Editing an antibody against the enamine deaminase RidA

The starting design is an antibody Fv modelled against RidA, an Actinomycetes enzyme that clears reactive enamine intermediates. It sits across helices and loops that carry many acidic side chains.

Target: MYLAGQCPVAADGSVAEGVLPQVDQVVANTAAALEFAGAEPADVVRTVVYVVTADRAVLSEVWDRLTGSEIGEAFTSASTLVGVAQLGFEGQLVELDVTAALD

Starting design: VH: EVQLVESGGGLVQPGGSLRLSCAASGFTLSSYRMHWVRQAPGKGLEWVGAIYPLVDDTNYADSVKGRFTISADTSKNTAYLQMNSLRAEDTAVYYCARSDPLLRGPALDYWGQGTLVTVSS VL: DIQMTQSPSSLSASVGDRVTITCRASQVIRNSFAWYQQKPGKAPKLLIYAVDNLESGVPSRFSGSGSGTDFTLTISSLQPEDFATYYCQQKRLSLWTFGQGTKVEIK

Predicted structure:
């Protein structure tokens, strides 16, 4: 099962300023999407983390925030962490692709 | 200082309705999961349900699904439990509690002191 | 639904005793497992989260362990303030479940 790319958009349509607040929103959105699909973070077999940055220190901060979160077990799977020039939506600094294995 | 204060408990007849409130202070309610947990007199703890306002996600125990609704008003930093079609077995002390979704293996780190609901004819 | 079974239902112990309480889940649990203490007339208090992490302010005589379906709370040297009821709790698929409780009484 593949989840659509998880963007940092809140239920009210807003996007927080700054990369770490956006990571927290992506965590919340991903947890809800996994729940809807009947999956746990431990069922995740692949992640791709996209961050709008040229700075490896920012990549490390994002990774630490994700792995410490309630979905952190998803990142014990095959994972890619990459800096990119832009993401598709104005103000967007982070996006998460998730693939989960369901029984 | 993190505080949770429940209110709205009381005596209600079977089939009746009651709304409980959980006023939060010391943290932004929309950033946490807010839970209701009940304890019947002399019995153990029973999870009732939760809301995560950031993503507008609610979950309920099977025993209350369809009868209870959890909501939040982020402008008042308050969560609510609307209880309909009440039964005698719903008699309990109702606690609100929170969990931090930014922690791996989250648990209920802060609890209110509870409000008593008595369902009796 | 996951069922949580605590053992024993109650126990009597003396100050200074080592106490162990077990909790068995009907299915495998990962990191979402916690222990709570409740004294009469009071709200529950978090002791241990994520299986083995002590909550801030909890004395080091408390410890948690376990994996899979079997989990243990240990009090290495029971103190007078530890006489209470203890609950295990798990979360899976956004459903939260408590065990039935274990009452620790003075002998």
């Amino acid at each position: 099962m593949y989840l659509a790319g998880q963007c940092p958009v809140a239920a009210d349509g807003s996007v927080a300023e700054g990369v770490l607040p956006q990571v927290d929103q992506v965590v919340a959105n991903t947890a809800a999407a996994l729940e809807f699909a009947g999956a746990e973070p431990a069922d995740v077999v692949r992640t791709v983390v996209y961050v709008v940055t040229a700075d490896r220190a920012v990549l490390s901060e994002v990774w630490d925030r994700l792995t410490g979160s309630e979905i952190g077990e998803a990142f014990t799977s095959a994972s890619t962490l990459v800096g990119v020039a832009q993401l598709g939506f104005e103000g967007q600094l982070v996006e998460l692709d998730v693939t989960a294995a369901l029984d | 200082e993190v505080q949770l204060v429940e209110s709205g408990g009381g005596l209600v007849q079977p089939g009746g309705s009651l709304r409980l409130s959980c006023a939060a202070s010391g943290f932004t309610l929309s950033s946490y999961r807010m839970h209701w947990v009940r304890q019947a007199p002399g019995k153990g703890l029973e999870w009732v349900g939760a809301i995560y306002p950031l993503v507008d996600d609610t979950n309920y125990a099977d025993s209350v699904k369809g009868r209870f609704t959890i909501s939040a008003d982020t402008s008042k930093n308050t969560a609510y439990l609307q209880m309909n079609s009440l039964r005698a077995e719903d008699t309990a002390v109702y606690y609100c509690a929170r969990s931090d979704p930014l922690l791996r293996g989250p648990a209920l780190d802060y609890w209110g002191q509870g409000t008593l609901v008595t369902v009796s004819s | 639904d996951i069922q949580m079974t605590q053992s024993p239902s109650s126990l009597s112990a003396s100050v200074g005793d080592r106490v162990t309480i077990t909790c068995r889940a009907s299915q495998v649990i990962r990191n979402s497992f916690a222990w709570y203490q409740q004294k009469p007339g009071k709200a529950p208090k978090l002791l241990i989260y994520a299986v083995d992490n002590l909550e801030s302010g909890v004395p080091s005589r408390f410890s948690g362990s376990g994996s899979g379906t079997d989990f243990t709370l240990t009090i290495s040297s029971l103190q007078p303030e530890d006489f209470a009821t203890y609950y295990c709790q798990q979360k899976r698929l956004s459903l939260w479940t408590f065990g039935q409780g274990t009452k620790v009484e003075i002998k």

Heavy and light chain residues take the prefixes H: and L:, target residues take none, and numbering is sequential along each chain. Every effect reported here rests on how a predicted interface is rated, so structures and outcomes alike are computed, not measured.

CDR-H2 lies along the helix running from D24 to E35. CDR-H3 reaches D24 and the stretch from G68 to G72, where H:R33 also forms a salt bridge with E70. The light chain covers the G38 to E40 loop and touches A42 and E73. Each mutant is made from, and compared with, the best design so far, called the template.

Q: What does L:L93Y do?

A: It ranks far lower. The CDR-L3 leucine rests against G38, A39 and E40, with a backbone hydrogen bond to E40. The mutant cannot be placed reliably, so its contacts are unknown, but a rigid ring may fit this loop poorly.

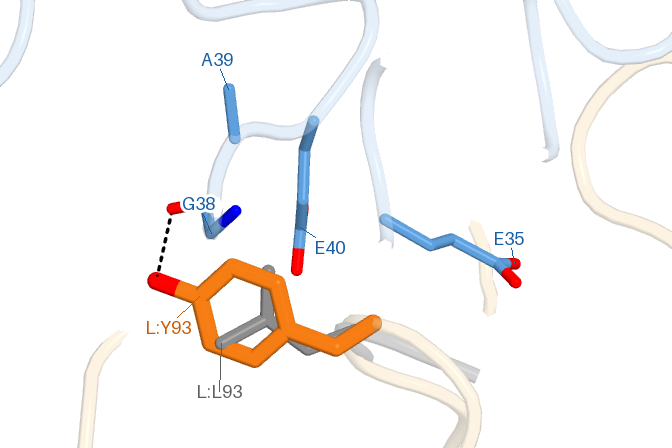
L:L93Y beside G38, A39 and E40, with the old side chain gray, the new one orange and target residues blue. Here and below, any dashes link polar atoms that lie close in one sampled model; a bond that most other predictions lack is treated as absent in the text.

Q: How does H:P101K fare with H:L102Y?

A: The pair ranks far lower. In CDR-H3, H:P101 shares a backbone hydrogen bond with E70, and H:L102 leans on D24. No dependable pose emerges for the mutant. Losing proline may loosen the loop, though the two edits cannot be separated here.

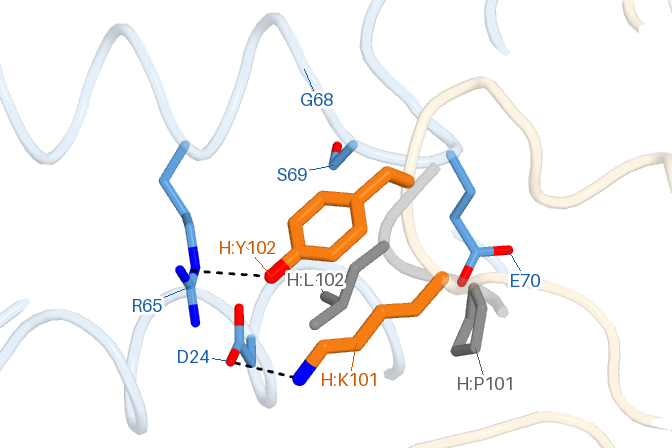
H:P101K and H:L102Y with D24 and G68 to E70.

Q: What about H:V55P plus L:N31D?

A: This mutant ranks far lower, and its placement is uncertain. H:V55 covers A28, N29 and A32, while L:N31 in CDR-L1 only grazes E73. Proline could distort CDR-H2, and aspartate could repel E73. Either or both might be responsible.

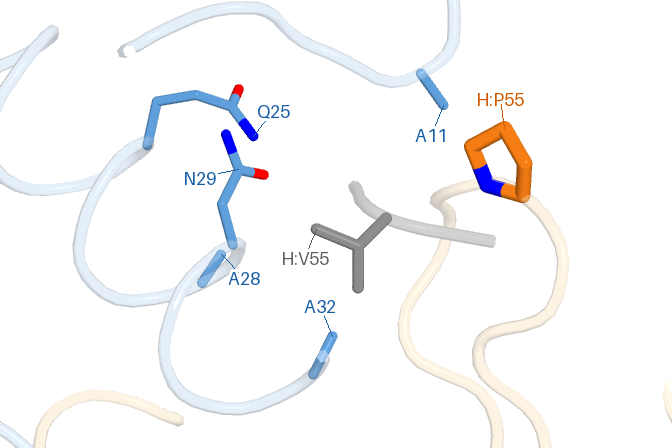
H:V55P near A28, N29 and A32, overlaid on the template's pose.

Q: What happens with H:L54F?

A: It falls far down the ranking. The CDR-H2 leucine sits against Q25 and A28. With no trustworthy pose for the mutant, one can only infer that an aromatic ring is too bulky beside this helix.

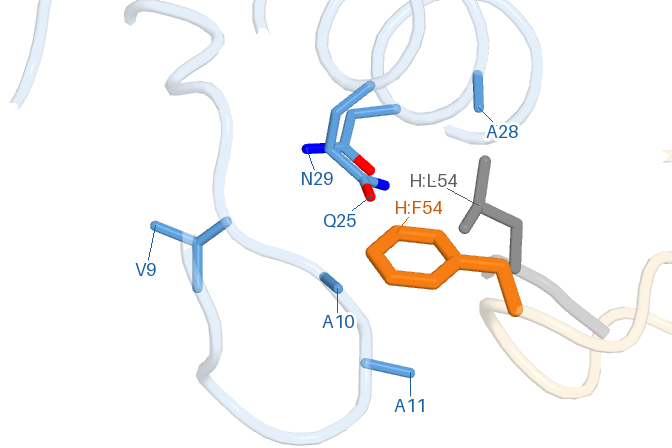
H:L54F near Q25 and A28, overlaid on the template's pose.

Q: How does H:R104K compare?

A: It ranks lower, and its binding mode is unresolved. The CDR-H3 arginine has a backbone hydrogen bond with G68, lies against G72 and hydrogen bonds to its backbone. Lysine keeps the charge, so arginine's flat group of hydrogen bond donors probably matters too.

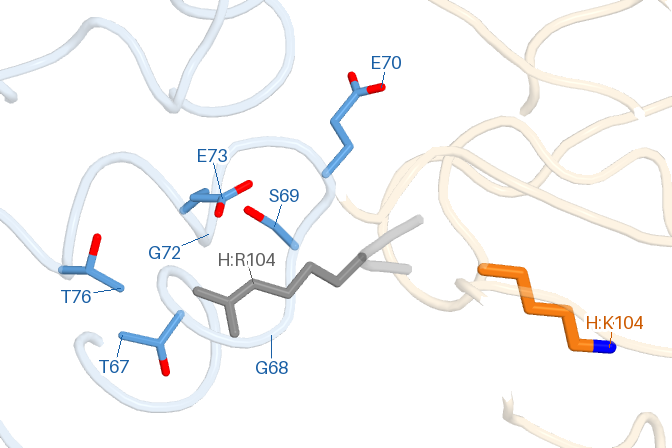
H:R104K near G68 and G72, overlaid on the template's pose.

Q: And H:L103F?

A: The mutant ranks far lower and has no reliable pose. This CDR-H3 leucine merely brushes G68, S69 and E70, so lost contacts explain little. A hydrophobic ring may be ill suited to this polar stretch.

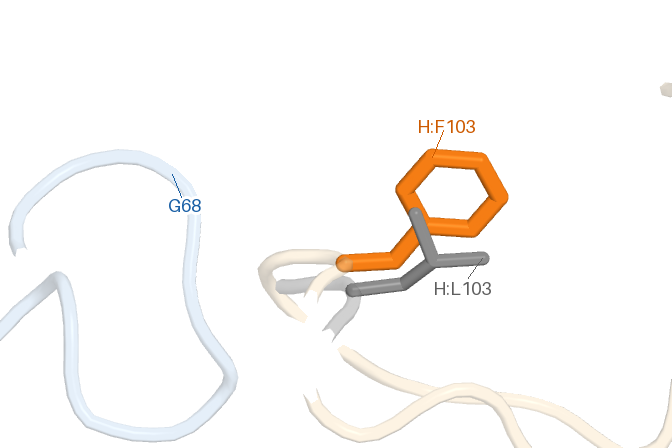
H:L103F beside G68.

Q: Where does H:R33L land?

A: Far lower than the template. The CDR-H1 arginine forms a salt bridge with E70, which leucine cannot do. The mutant's position is uncertain, but leaving that acid without its partner is a likely cost.

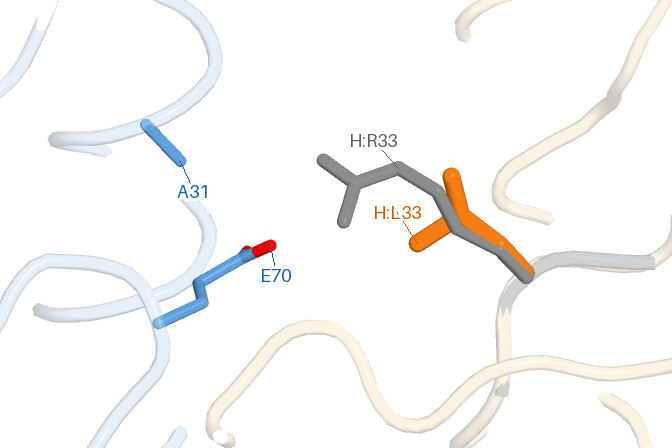
H:R33L near A31 and E70, overlaid on the template's pose.

Q: What comes of H:P101Y with H:L102Y?

A: Together they rank far lower. The residues that meet E70 and D24 both become aromatic, and no convincing pose results. This mutant shares proline loss and H:L102Y with the earlier pair, so the cause stays ambiguous.

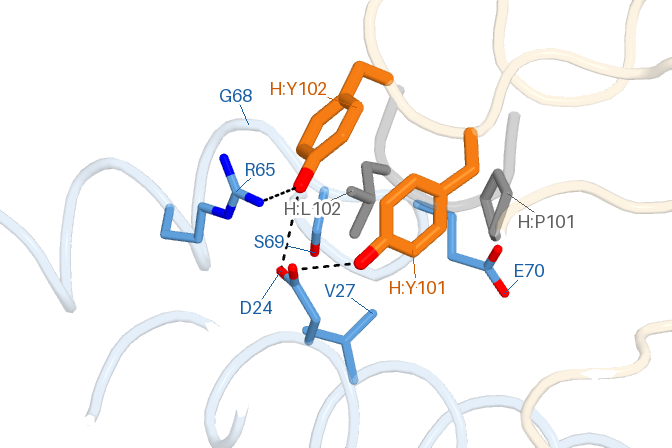
H:P101Y and H:L102Y with D24, V27 and E70.

Q: How do H:L54V and H:P101Y do together?

A: They rank far lower, with the interface unresolved. Valine offers Q25 and A28 a shorter side chain, and tyrosine replaces the proline at E70. Proline loss recurs, this time with H:L102 intact, which casts suspicion on it without isolating it.

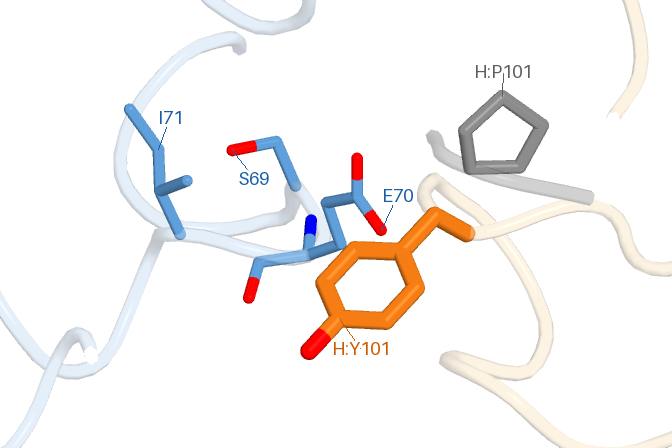
H:P101Y near S69, E70 and I71, overlaid on the template's pose.

Q: What is the effect of H:Y52F?

A: A far lower rank, with no dependable placement. The CDR-H2 tyrosine rests on A28, and phenylalanine removes only its hydroxyl. That contact does not explain so large a drop.

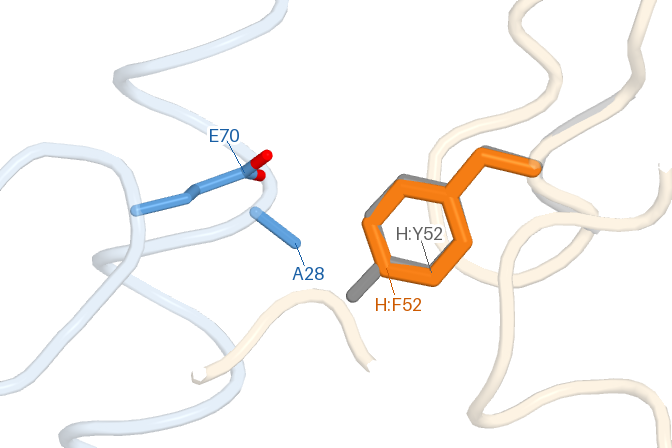
H:Y52F near A28 and E70, overlaid on the template's pose.

Q: How does H:R33Y turn out?

A: It ranks far lower, and its contacts cannot be read reliably. Tyrosine can donate a hydrogen bond but cannot replace the salt bridge to E70. As with leucine, the missing charge is the likely reason.

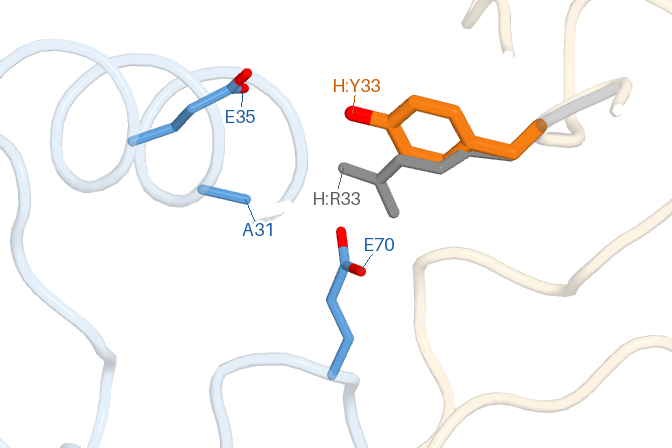
H:R33Y near E35 and E70, overlaid on the template's pose.

Q: What about L:L93A?

A: Alanine ranks far lower and leaves the pose in doubt. It removes most of the side chain covering G38, A39 and E40. Taken with the tyrosine result, this suggests the loop favors leucine's intermediate size and shape.

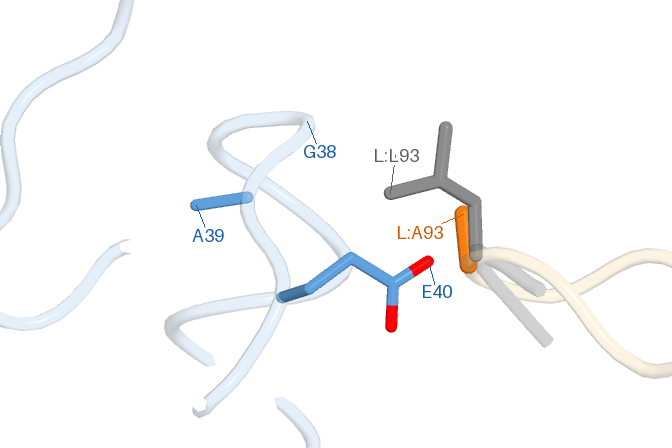
L:L93A beside G38, A39 and E40.

Q: What do H:L54I and H:D57R do as a pair?

A: They rank higher, and the mutant becomes the template. Isoleucine still touches Q25 but eases away from A28. In the same loop, H:D57 sat close to the like-charged E35, whereas arginine lies against A32. Relieving that repulsion is a plausible benefit, though neither edit is tested alone.

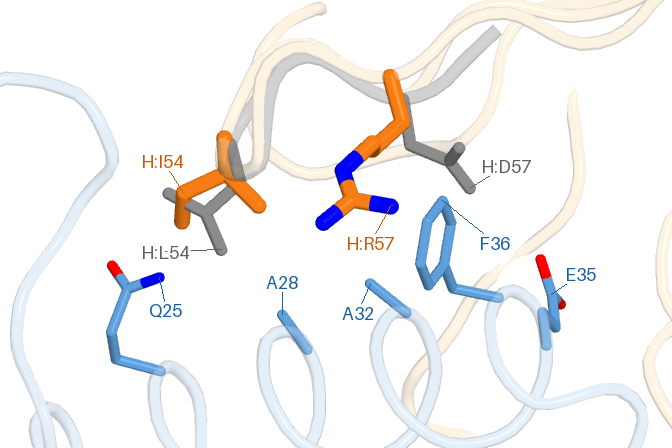
H:L54I and H:D57R with Q25, A28, A32 and E35.

Q: How does H:R33Q fare?

A: It ranks far lower, without a credible pose. In this template the arginine forms salt bridges with both E35 and E70. Glutamine is polar but neutral, so all the replacements tried here point toward a need for positive charge.

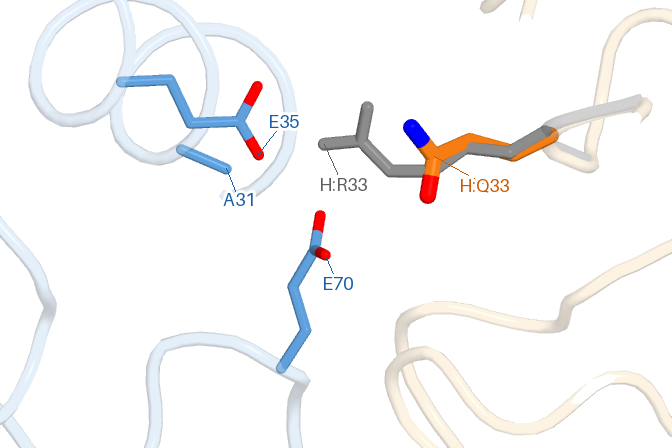
H:R33Q near E35 and E70, overlaid on the template's pose.

Q: What happens with H:L103R?

A: The mutant ranks higher and is carried forward. Where leucine only skimmed G68 to E70, arginine makes a backbone-to-backbone hydrogen bond with E70. Elsewhere, H:I54 settles onto A28, while H:R57 loses its contact with A32 and L:R92 with E40. Since the new bond uses the backbone, the side chain may help indirectly, suiting this acidic surface better than leucine or phenylalanine.

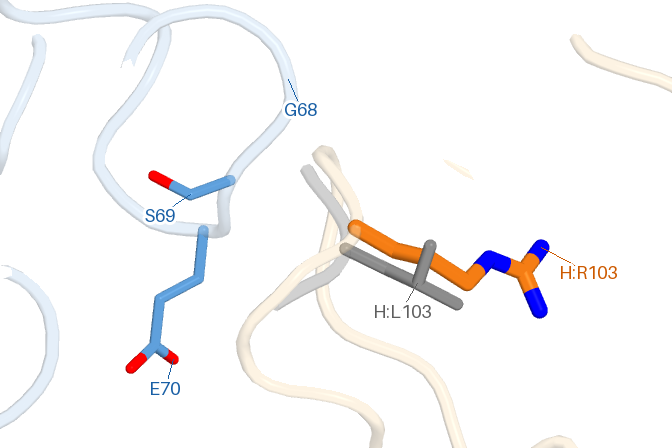
H:L103R beside G68, S69 and E70.

Q: Where does H:L102Y with L:N31S land?

A: Higher, and both edits join the template. Tyrosine rests on D24 as leucine did. L:N31 had come to touch and hydrogen bond with E73, but serine gives that up and just grazes E40. Salt bridges appear from H:R104 to E73, L:R30 to D43 and L:K91 to E40, while H:I54 slips off A28.

Those charge pairs may explain the gain, which cannot be assigned to either edit. Tyrosine is tolerated here, so the earlier H:L102Y mutants probably suffered from losing H:P101, though their template differed.

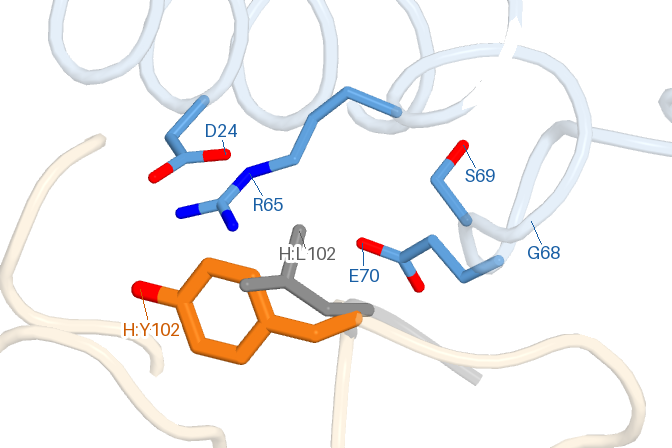
H:L102Y with D24 and G68 to E70.

Q: What does H:I54T do?

A: It ranks higher and is kept. Isoleucine made only glancing contact with A10, A11, Q25 and A28. Threonine forms a backbone-to-backbone hydrogen bond with A11 and hydrogen bonds with Q25 through both backbone and side chain. Its small size and hydroxyl seem to suit this polar spot.

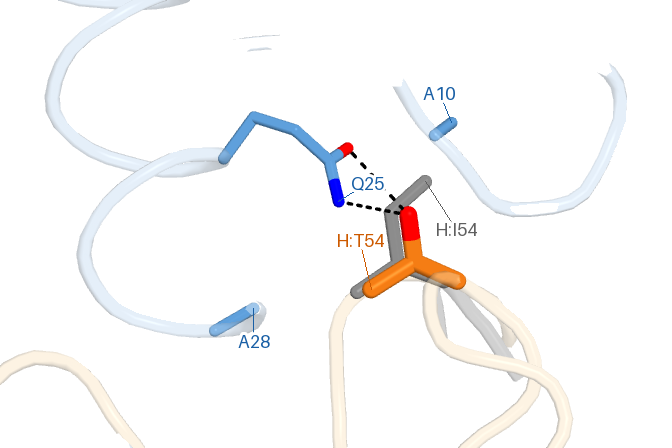
H:I54T beside A10, Q25 and A28.

That mutant is the best overall. It carries H:L54T, H:D57R, H:L102Y, H:L103R and L:N31S, ranks far higher than the start, and has a confidently predicted interface.

Final design: VH: EVQLVESGGGLVQPGGSLRLSCAASGFTLSSYRMHWVRQAPGKGLEWVGAIYPTVDRTNYADSVKGRFTISADTSKNTAYLQMNSLRAEDTAVYYCARSDPYRRGPALDYWGQGTLVTVSS VL: DIQMTQSPSSLSASVGDRVTITCRASQVIRSSFAWYQQKPGKAPKLLIYAVDNLESGVPSRFSGSGSGTDFTLTISSLQPEDFATYYCQQKRLSLWTFGQGTKVEIK

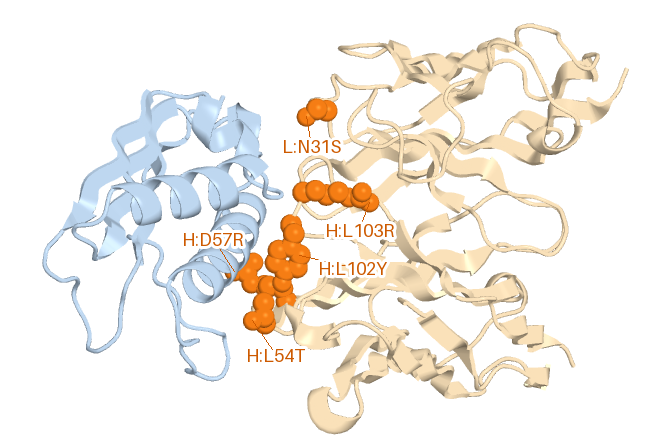
The whole final complex, with the target pale blue, the binder pale orange and side chains that differ from the start as orange spheres.

The predictions favor a binder that meets this acidic surface with positive charge. H:R33 pairs with E35 and E70, and in the final model L:K91 pairs with E35 and L:R30 with D43. Arginine is also favored at H:103, beside E70, and at H:104, where it bonds to the T67 and G72 backbone. H:R57, which lies against A32 and bonds to its backbone, fits this pattern, though it arrived with another edit.

Elsewhere, the predictions favor a close fit: tyrosine at H:52 on A28, valine at H:55 along the helix, and leucine at L:93 over G38 to E40. H:54 does best with a small polar side chain that reaches Q25. Proline appears worth keeping at H:101, and H:102 accepts leucine or tyrosine against D24.

The changes they disfavor are neutral residues at H:33, lysine at H:104, phenylalanine at H:52, H:54 or H:103, and a much larger or smaller side chain at L:93. Acidic side chains near E35 or E73 also look unfavorable, although that evidence comes only from paired edits.